User: Here are the sequences.

Target, Bacillus stage 0 sporulation protein B: MKEPKNVVEILRHARHDWLNQLQLIKGNLDLGKTNRAKEIIDEIIIDARNESNLSNLGLDDFSSLLLTCNWMQHFFRLEYEVLVTKGTFPLEDQEITAWMNKLFLYLEDSFDPKAENHVFISIEVATEWTRLLFEVRGEFLPNSNIVTYIHKHPLKNGTVDLIEEMEGELAFAIMISE

Starting minibinder: MRRYRRIKRKLRKLMSRLMYLAMKTKDPSKKKFYFSDYLKLKRLYRKLERKYPGDDFFDDFFV

This is the structural model for those sequences.
């Protein structure tokens, strides 16, 4: 059962993340590792930019799904980026959220829970198109078939023409048009 | 000298061109070739972005 999200609980998680980041920066400064401290700050800034761009899509449930994903102790770690050049995301919040949640559940069942598994999502919103790029890495269980799943469960108005498979790695792109 | 800005700009142009070719090309073998090269450059670009973030992306927070 999914945990309900309220403002106090969300702020508690965010505060713990901020405090951990500040302690890591201070610790490196105390050790005289100024370059490492700067690198951590730069990483935080990149992550904050991606969070801001995600929130600005106007997709509250979708944003919540991605923002809280790594809090949930999944068999995979999520990384994402959001690149907005111009335009608006072309699907309703409920549509993309439901589709992504089902994909995450399938990926959870597809990964070896003992392995280091990673999912990277790049969301690019442009004037005439929106693209979702997925890079999925890890150890897959023998009877999983992520490519077949993607074809059987298409995203509304989305097409999948670009798929690349390698050992322990799958990348694909979904182009969304109106 | 901050050469990383020029390198990142060049990579973005190459990535955009490769993605365009991957989407336009009808030949499945060429499509796969262009997408594979795009993915390689995307990974390199992400490493450069994390190591050498642009000075101007702070502006995204204060608009």
């Amino acid at each position: 059962m999914k945990e309900p999200k309220n403002v106090v609980e969300i702020l508690r998680h965010a505060r713990h993340d901020w405090l951990n980041q500040l302690q890591l920066i201070k610790g490196n400064l105390d050790l005289g590792k100024t370059n490492r401290a700067k690198e951590i700050i730069d990483e935080i800034i990149i992550d904050a930019r991606n969070e801001s761009n995600l929130s600005n899509l106007g997709l509250d449930d979708f944003s919540s799904l991605l923002l809280t994903c790594n809090w949930m102790q999944h068999f995979f770690r999520l990384e994402y980026e959001v690149l907005v050049t111009k335009g608006t995301f072309p699907l309703e919040d409920q549509e993309i959220t439901a589709w992504m949640n089902k994909l995450f559940l399938y990926l959870e069942d597809s990964f070896d829970p003992k392995a280091e598994n990673h999912v990277f999502i790049s969301i690019e919103v442009a004037t005439e198109w929106t693209r979702l790029l997925f890079e999925v890495r890890g150890e897959f269980l023998p009877n999983s078939n992520i490519v077949t799943y993607i074809h059987k469960h298409p995203l509304k108005n989305g097409t999948v023409d670009l798929i690349e498979e390698m050992e322990g790695e799958l990348a694909f792109a979904i182009m969304i048009s109106e | 000298m901050r050469r990383y800005r020029r390198i990142k700009r060049k990579l973005r142009k190459l990535m955009s061109r490769l993605m365009y070719l991957a989407m336009k090309t009808k030949d499945p073998s060429k499509k796969k070739f262009y997408f594979s090269d795009y993915l390689k450059l995307k990974r390199l670009y992400r490493k450069l972005e994390r190591k050498y973030p642009g000075d101007d992306f702070f502006d995204d927070f204060f608009v």

Where do they meet?

Expert: The binder's first two helices lie across the target's strands, where hydrophobic Leu133, Leu162, Ile163 and Met175 sit among acids such as Glu81, Glu135 and Asp161. Its tail reaches a target helix around Ile45 and Arg49. All structures and binding effects here are predicted by computation rather than measured.

User: The first step is binder Met23 to Pro. What happens?

Expert: Met23, in the first helix, rests against target Leu162 and Met175. With the replacement, computed binding goes down sharply, and no reliable pose emerges. Proline lacks a backbone amide hydrogen, so it probably disrupts the helix. The starting design remains the parent, the best so far, on which each step builds.

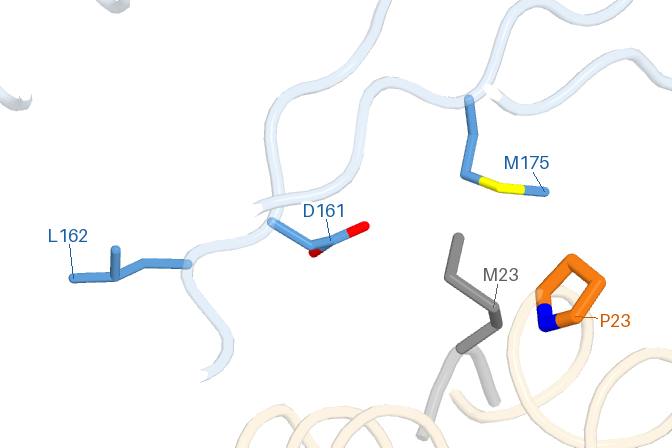
Binder Met23 to Pro near target Asp161, Leu162 and Met175, with the old side chain gray, the new one orange and target residues blue. Only one of the repeated predictions is pictured each time, with dashes for its possible hydrogen bonds; only those that persist from model to model count as bonds in the text.

User: What about Met19 to Tyr, Met23 to Arg and Phe57 to Ile?

Expert: The methionines touch target Leu162, with Met19 also against Arg131 and Met23 against Met175. Phe57, in the third helix, covers target Ile45, Ile46 and Arg49. Computed binding goes up, making this the parent. Tyr19 lies against target Arg131 and Met175 and hydrogen-bonds to Asp161. Arg23 forms a salt bridge with that aspartate and a hydrogen bond to Thr159, while Ile57 lets go of Ile46. Pairing with Asp161 plausibly helps, though no replacement can be credited alone.

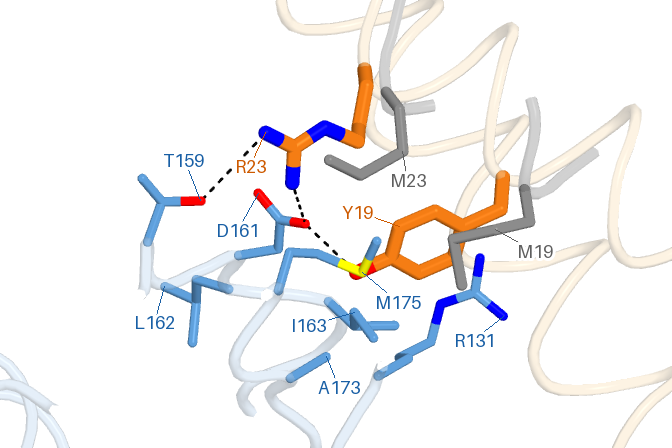
Binder Met19 to Tyr and Met23 to Arg near target Arg131, Thr159, Asp161 and Met175.

User: And binder Glu49 to Arg?

Expert: Glu49, in the second helix, forms a salt bridge with the target's own Arg49. Reversing the charge sends computed binding up, and the replacement stays. The new arginine pairs with target Glu81 and leans on Leu83, while binder Lys42 gains a bridge to target Glu124. A long, positive side chain seems to suit these acidic strands.

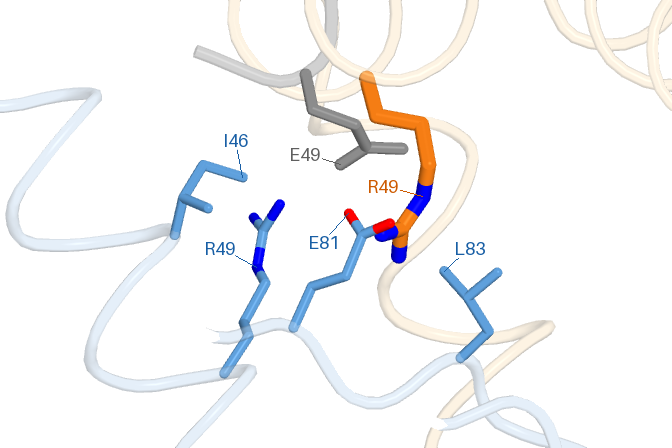
Binder Glu49 to Arg near target Ile46, Arg49, Glu81 and Leu83.

User: What does Phe62 to Leu do?

Expert: Phe62, in the binder's tail, has no lasting contact with the target. Computed binding holds steady, so the parent stands. Leucine finds no partner either, which probably explains it, although binder Tyr38 picks up a hydrogen bond to target Arg131.

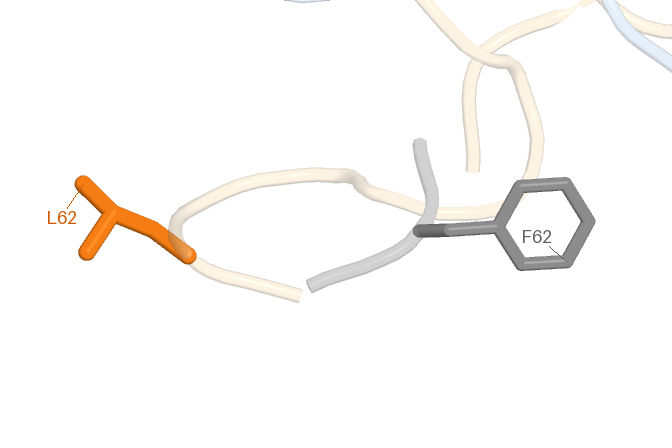
Binder Phe62 to Leu, with the old binder overlaid on the new pose and no target residue close enough to draw.

User: How about Leu14 to Gln with Lys42 to Ala?

Expert: Leu14, in the first helix, is off the interface. Lys42, in the second, bridges to target Glu81 and Glu124, hydrogen-bonds to Ser122 and touches Leu133. Computed binding goes up, and both replacements enter the parent. Gln14 stays clear of the target and Ala42 only grazes Leu133, but binder Arg12 now reaches target Glu124 and Leu83, and binder Tyr38 settles against Leu133. Removing the lysine may make room for them, though the effect of Gln14 cannot be separated out.

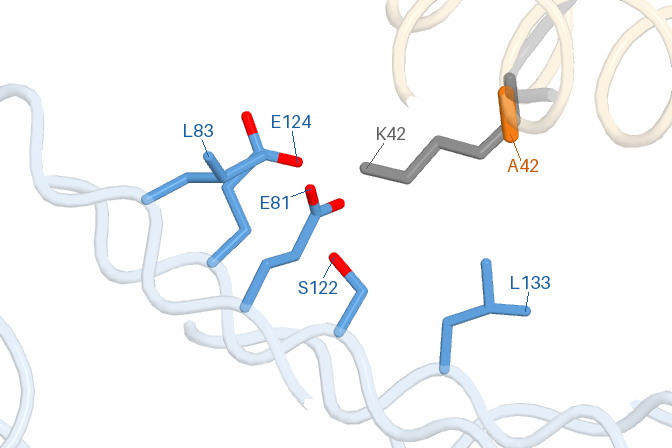
Binder Lys42 to Ala near target Glu81, Ser122, Glu124 and Leu133.

User: Suppose Arg12 goes to Tyr, Tyr19 to Glu and Arg46 to Lys?

Expert: Arg12 meets target Leu83 and Glu124. Tyr19 spans target Arg131, Asp161, Ala173 and Met175. Arg46, in the second helix, lies on target Phe120 and pairs with Glu135. Computed binding goes far down, with no dependable pose, and the parent is kept. Losing positive charge and adding an acid probably suits this surface poorly, but the causes are entangled.

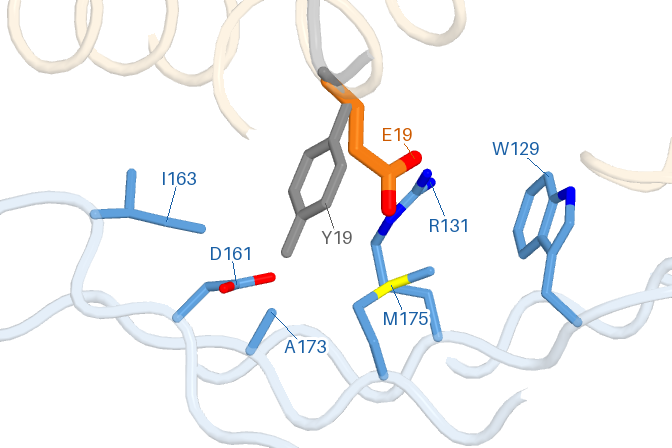
Binder Tyr19 to Glu, overlaid on the parent's pose, near target Arg131, Asp161, Ala173 and Met175.

User: What about Arg2 to Phe?

Expert: Arg2 sits at the start of the first helix, away from the target. Computed binding is essentially unchanged, as is the parent. Phenylalanine is apparently just as far out of reach.

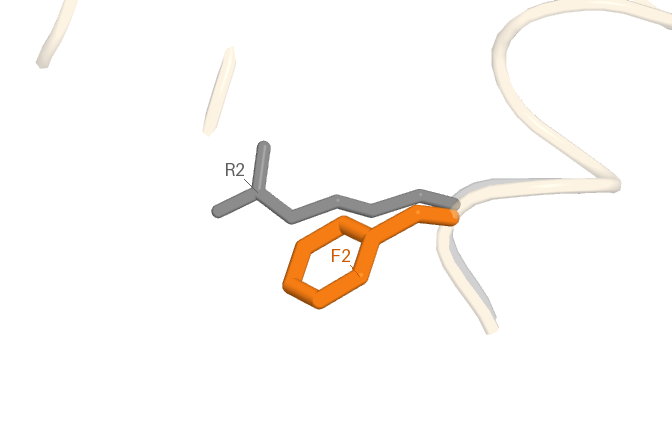
Binder Arg2 to Phe, with no target residue close enough to draw.

User: And Tyr19 to Trp, Phe35 to Ile and Arg46 to Ile?

Expert: Tyr19 hydrogen-bonds to target Asp161, and Phe35, in the second helix, presses on that residue and Ile163. Arg46 holds target Phe120 and Glu135. This combination drives computed binding steeply down and is dropped. The complex cannot be placed reliably. Tryptophan lacks the hydroxyl, and isoleucine offers neither a ring nor a charge; any of these losses could matter.

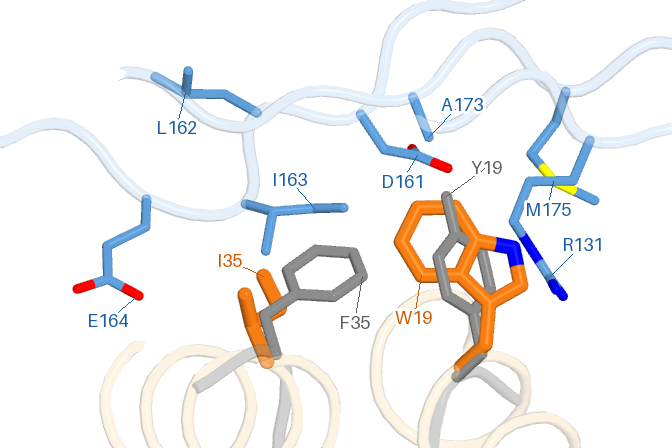
Binder Tyr19 to Trp and Phe35 to Ile, overlaid on the parent's pose, near target Arg131, Asp161 and Ile163.

User: What follows from Ser36 to Lys, Lys47 to Asp and Phe61 to Leu?

Expert: Ser36 and Lys47, in the second helix, have no regular partners, while Phe61 in the tail touches target Ala48. Computed binding stays level, and the parent remains. Lys36 and Asp47 stay off the interface, and Leu61 only brushes target Ser52. The ring at 61 seems dispensable.

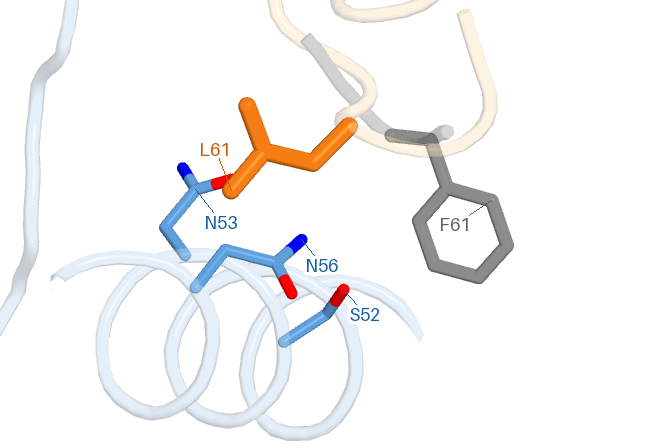
Binder Phe61 to Leu, with the old binder overlaid on the new pose, near target Ser52, Asn53 and Asn56.

User: How do Arg2 to Phe, Asp27 to Ser and Gly54 to Ile fare?

Expert: None of the old residues holds the target, including Asp27 in a loop and Gly54 in the third helix. Computed binding hardly moves, so none is kept. Ile54 does reach target Ile45, and binder Arg43 gains a bridge to target Glu164, but these contacts bring no evident benefit.

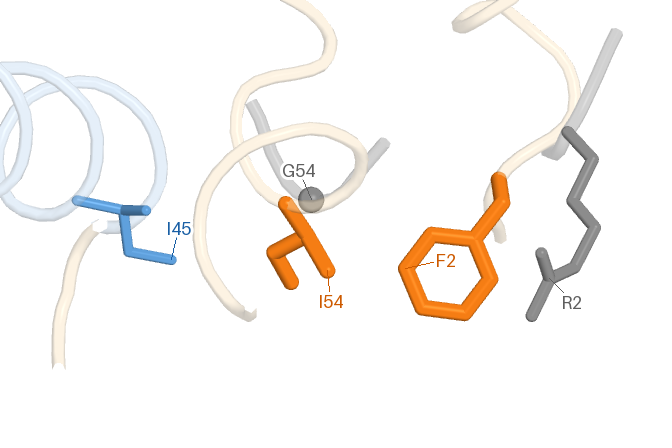
Binder Gly54 to Ile and Arg2 to Phe, with target Ile45 drawn.

User: What about Tyr19 to Gln alone?

Expert: Tyr19 lies across target Arg131, Ala173 and Met175 while hydrogen-bonding to Asp161. Down goes computed binding, by a wide margin, leaving no trustworthy pose and the same parent. Glutamine can also donate hydrogen bonds, so tyrosine's reach and broad ring probably matter.

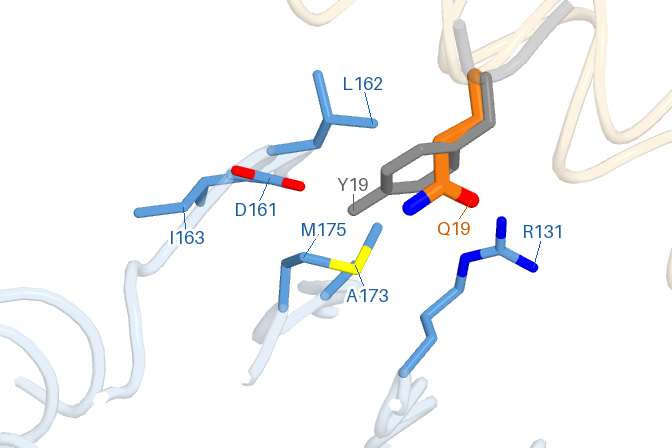
Binder Tyr19 to Gln near target Arg131, Asp161, Ala173 and Met175.

User: And binder Arg46 to Tyr with Arg49 to Met?

Expert: Arg46 engages target Phe120 and Glu135. Binder Arg49 bridges to target Glu81, hydrogen-bonds to Asn50 and touches Ile46 and Leu83. Computed binding goes down heavily, and the pair is discarded. The pose becomes uncertain, plausibly because neutral side chains cannot form those salt bridges.

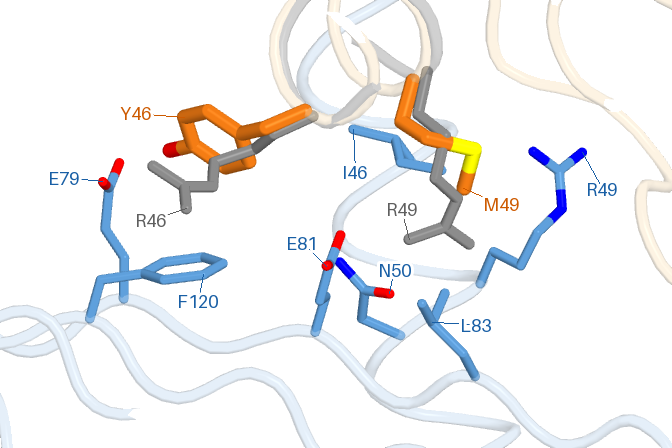
Binder Arg49 to Met and Arg46 to Tyr, overlaid on the parent's pose, near target Asn50, Glu81, Leu83 and Phe120.

User: What about Arg2 to Phe, Arg3 to Glu and Arg17 to Met?

Expert: These first-helix arginines make no persistent target contacts. There is no real change in computed binding, and the parent stays. The new residues make none either, suggesting that where positive charge sits matters more than its total.

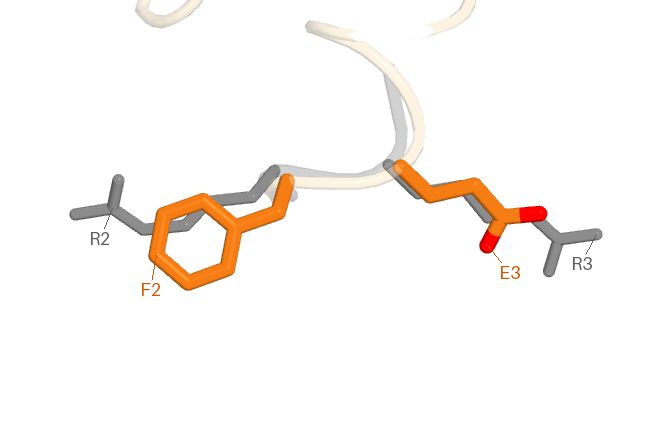
Binder Arg2 to Phe and Arg3 to Glu, with no target residue close enough to draw.

User: What does Tyr19 to Glu do by itself?

Expert: Tyr19, again, covers target Arg131, Ala173 and Met175 and bonds to Asp161. Computed binding goes down a long way, so tyrosine stays. Glu19 forms a salt bridge with target Arg131 but gives up the other contacts. Binder Arg23 loses target Thr159, binder Arg12 leaves Leu83, and binder Phe35 shifts from Asp161 toward Leu133, Leu162 and Glu164. Like glutamine, glutamate probably covers this patch poorly, and it may also repel Asp161.

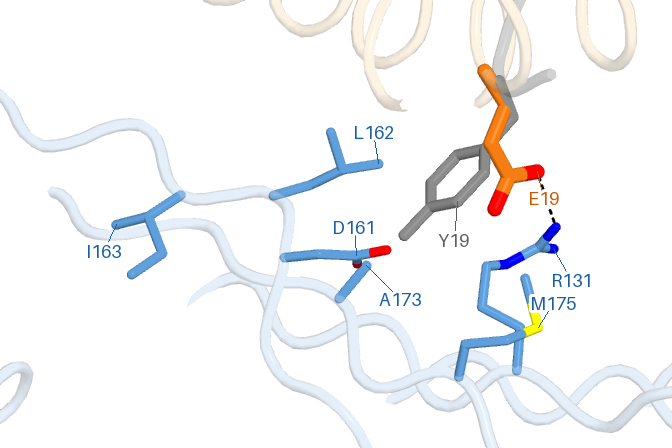
Binder Tyr19 to Glu near target Arg131, Asp161, Ala173 and Met175.

User: And Tyr38 to Leu, Arg46 to Met and Arg49 to Val?

Expert: Tyr38 rests on target Leu133 and Ile163, while the arginines pair with target Glu135 and Glu81 respectively. The result is computed binding far down, without a credible pose, so the parent holds. Lost salt bridges are again a likely cause, though the missing ring may contribute.

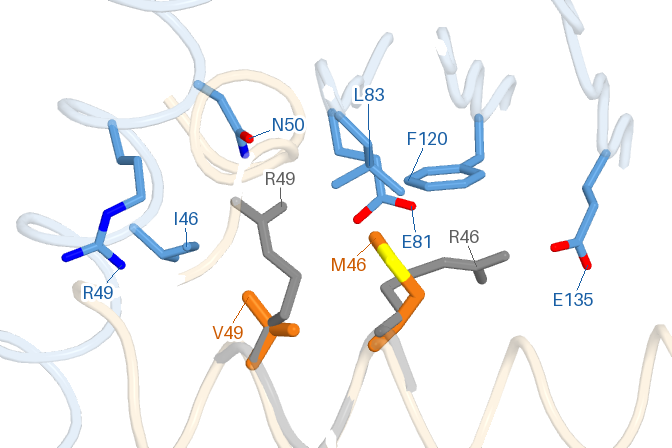
Binder Arg49 to Val and Arg46 to Met, overlaid on the parent's pose, near target Glu81, Leu83, Phe120 and Glu135.

User: Which design is best overall, and what does this target want?

Expert: The best carries Leu14 to Gln, Met19 to Tyr, Met23 to Arg, Lys42 to Ala, Glu49 to Arg and Phe57 to Ile. Its computed binding is far above the start, with a confidently modelled interface.

Its sequence: MRRYRRIKRKLRKQMSRLYYLARKTKDPSKKKFYFSDYLKLARLYRKLRRKYPGDDIFDDFFV

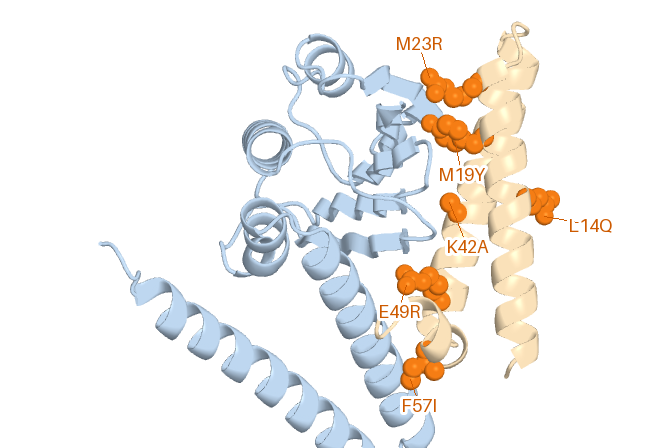
The whole final complex, with the target pale blue, the binder pale orange and side chains that differ from the start as orange spheres.

The predictions favor aromatic and hydrophobic side chains over the target's strands: binder Tyr19 by target Asp161 and Met175, and binder Phe35, Tyr38 and Leu39 around target Ile163. Around these they favor arginines facing target acids: 12 with Glu124, 23 with Asp161, 43 with Glu135 and Glu169, 46 with Glu135, and 49 with Glu81. Alanine at 42 may leave useful room.

Tyr19 and binder Arg49 have the clearest support, from single replacements. Every variant lacking Arg46 does much worse, but each also carries other changes. Binder positions 2, 3, 17, 27, 36, 47, 54, 61 and 62 appear tolerant. The predictions argue against proline at 23, glutamine or glutamate at 19, and removing the charges at 46 and 49 together.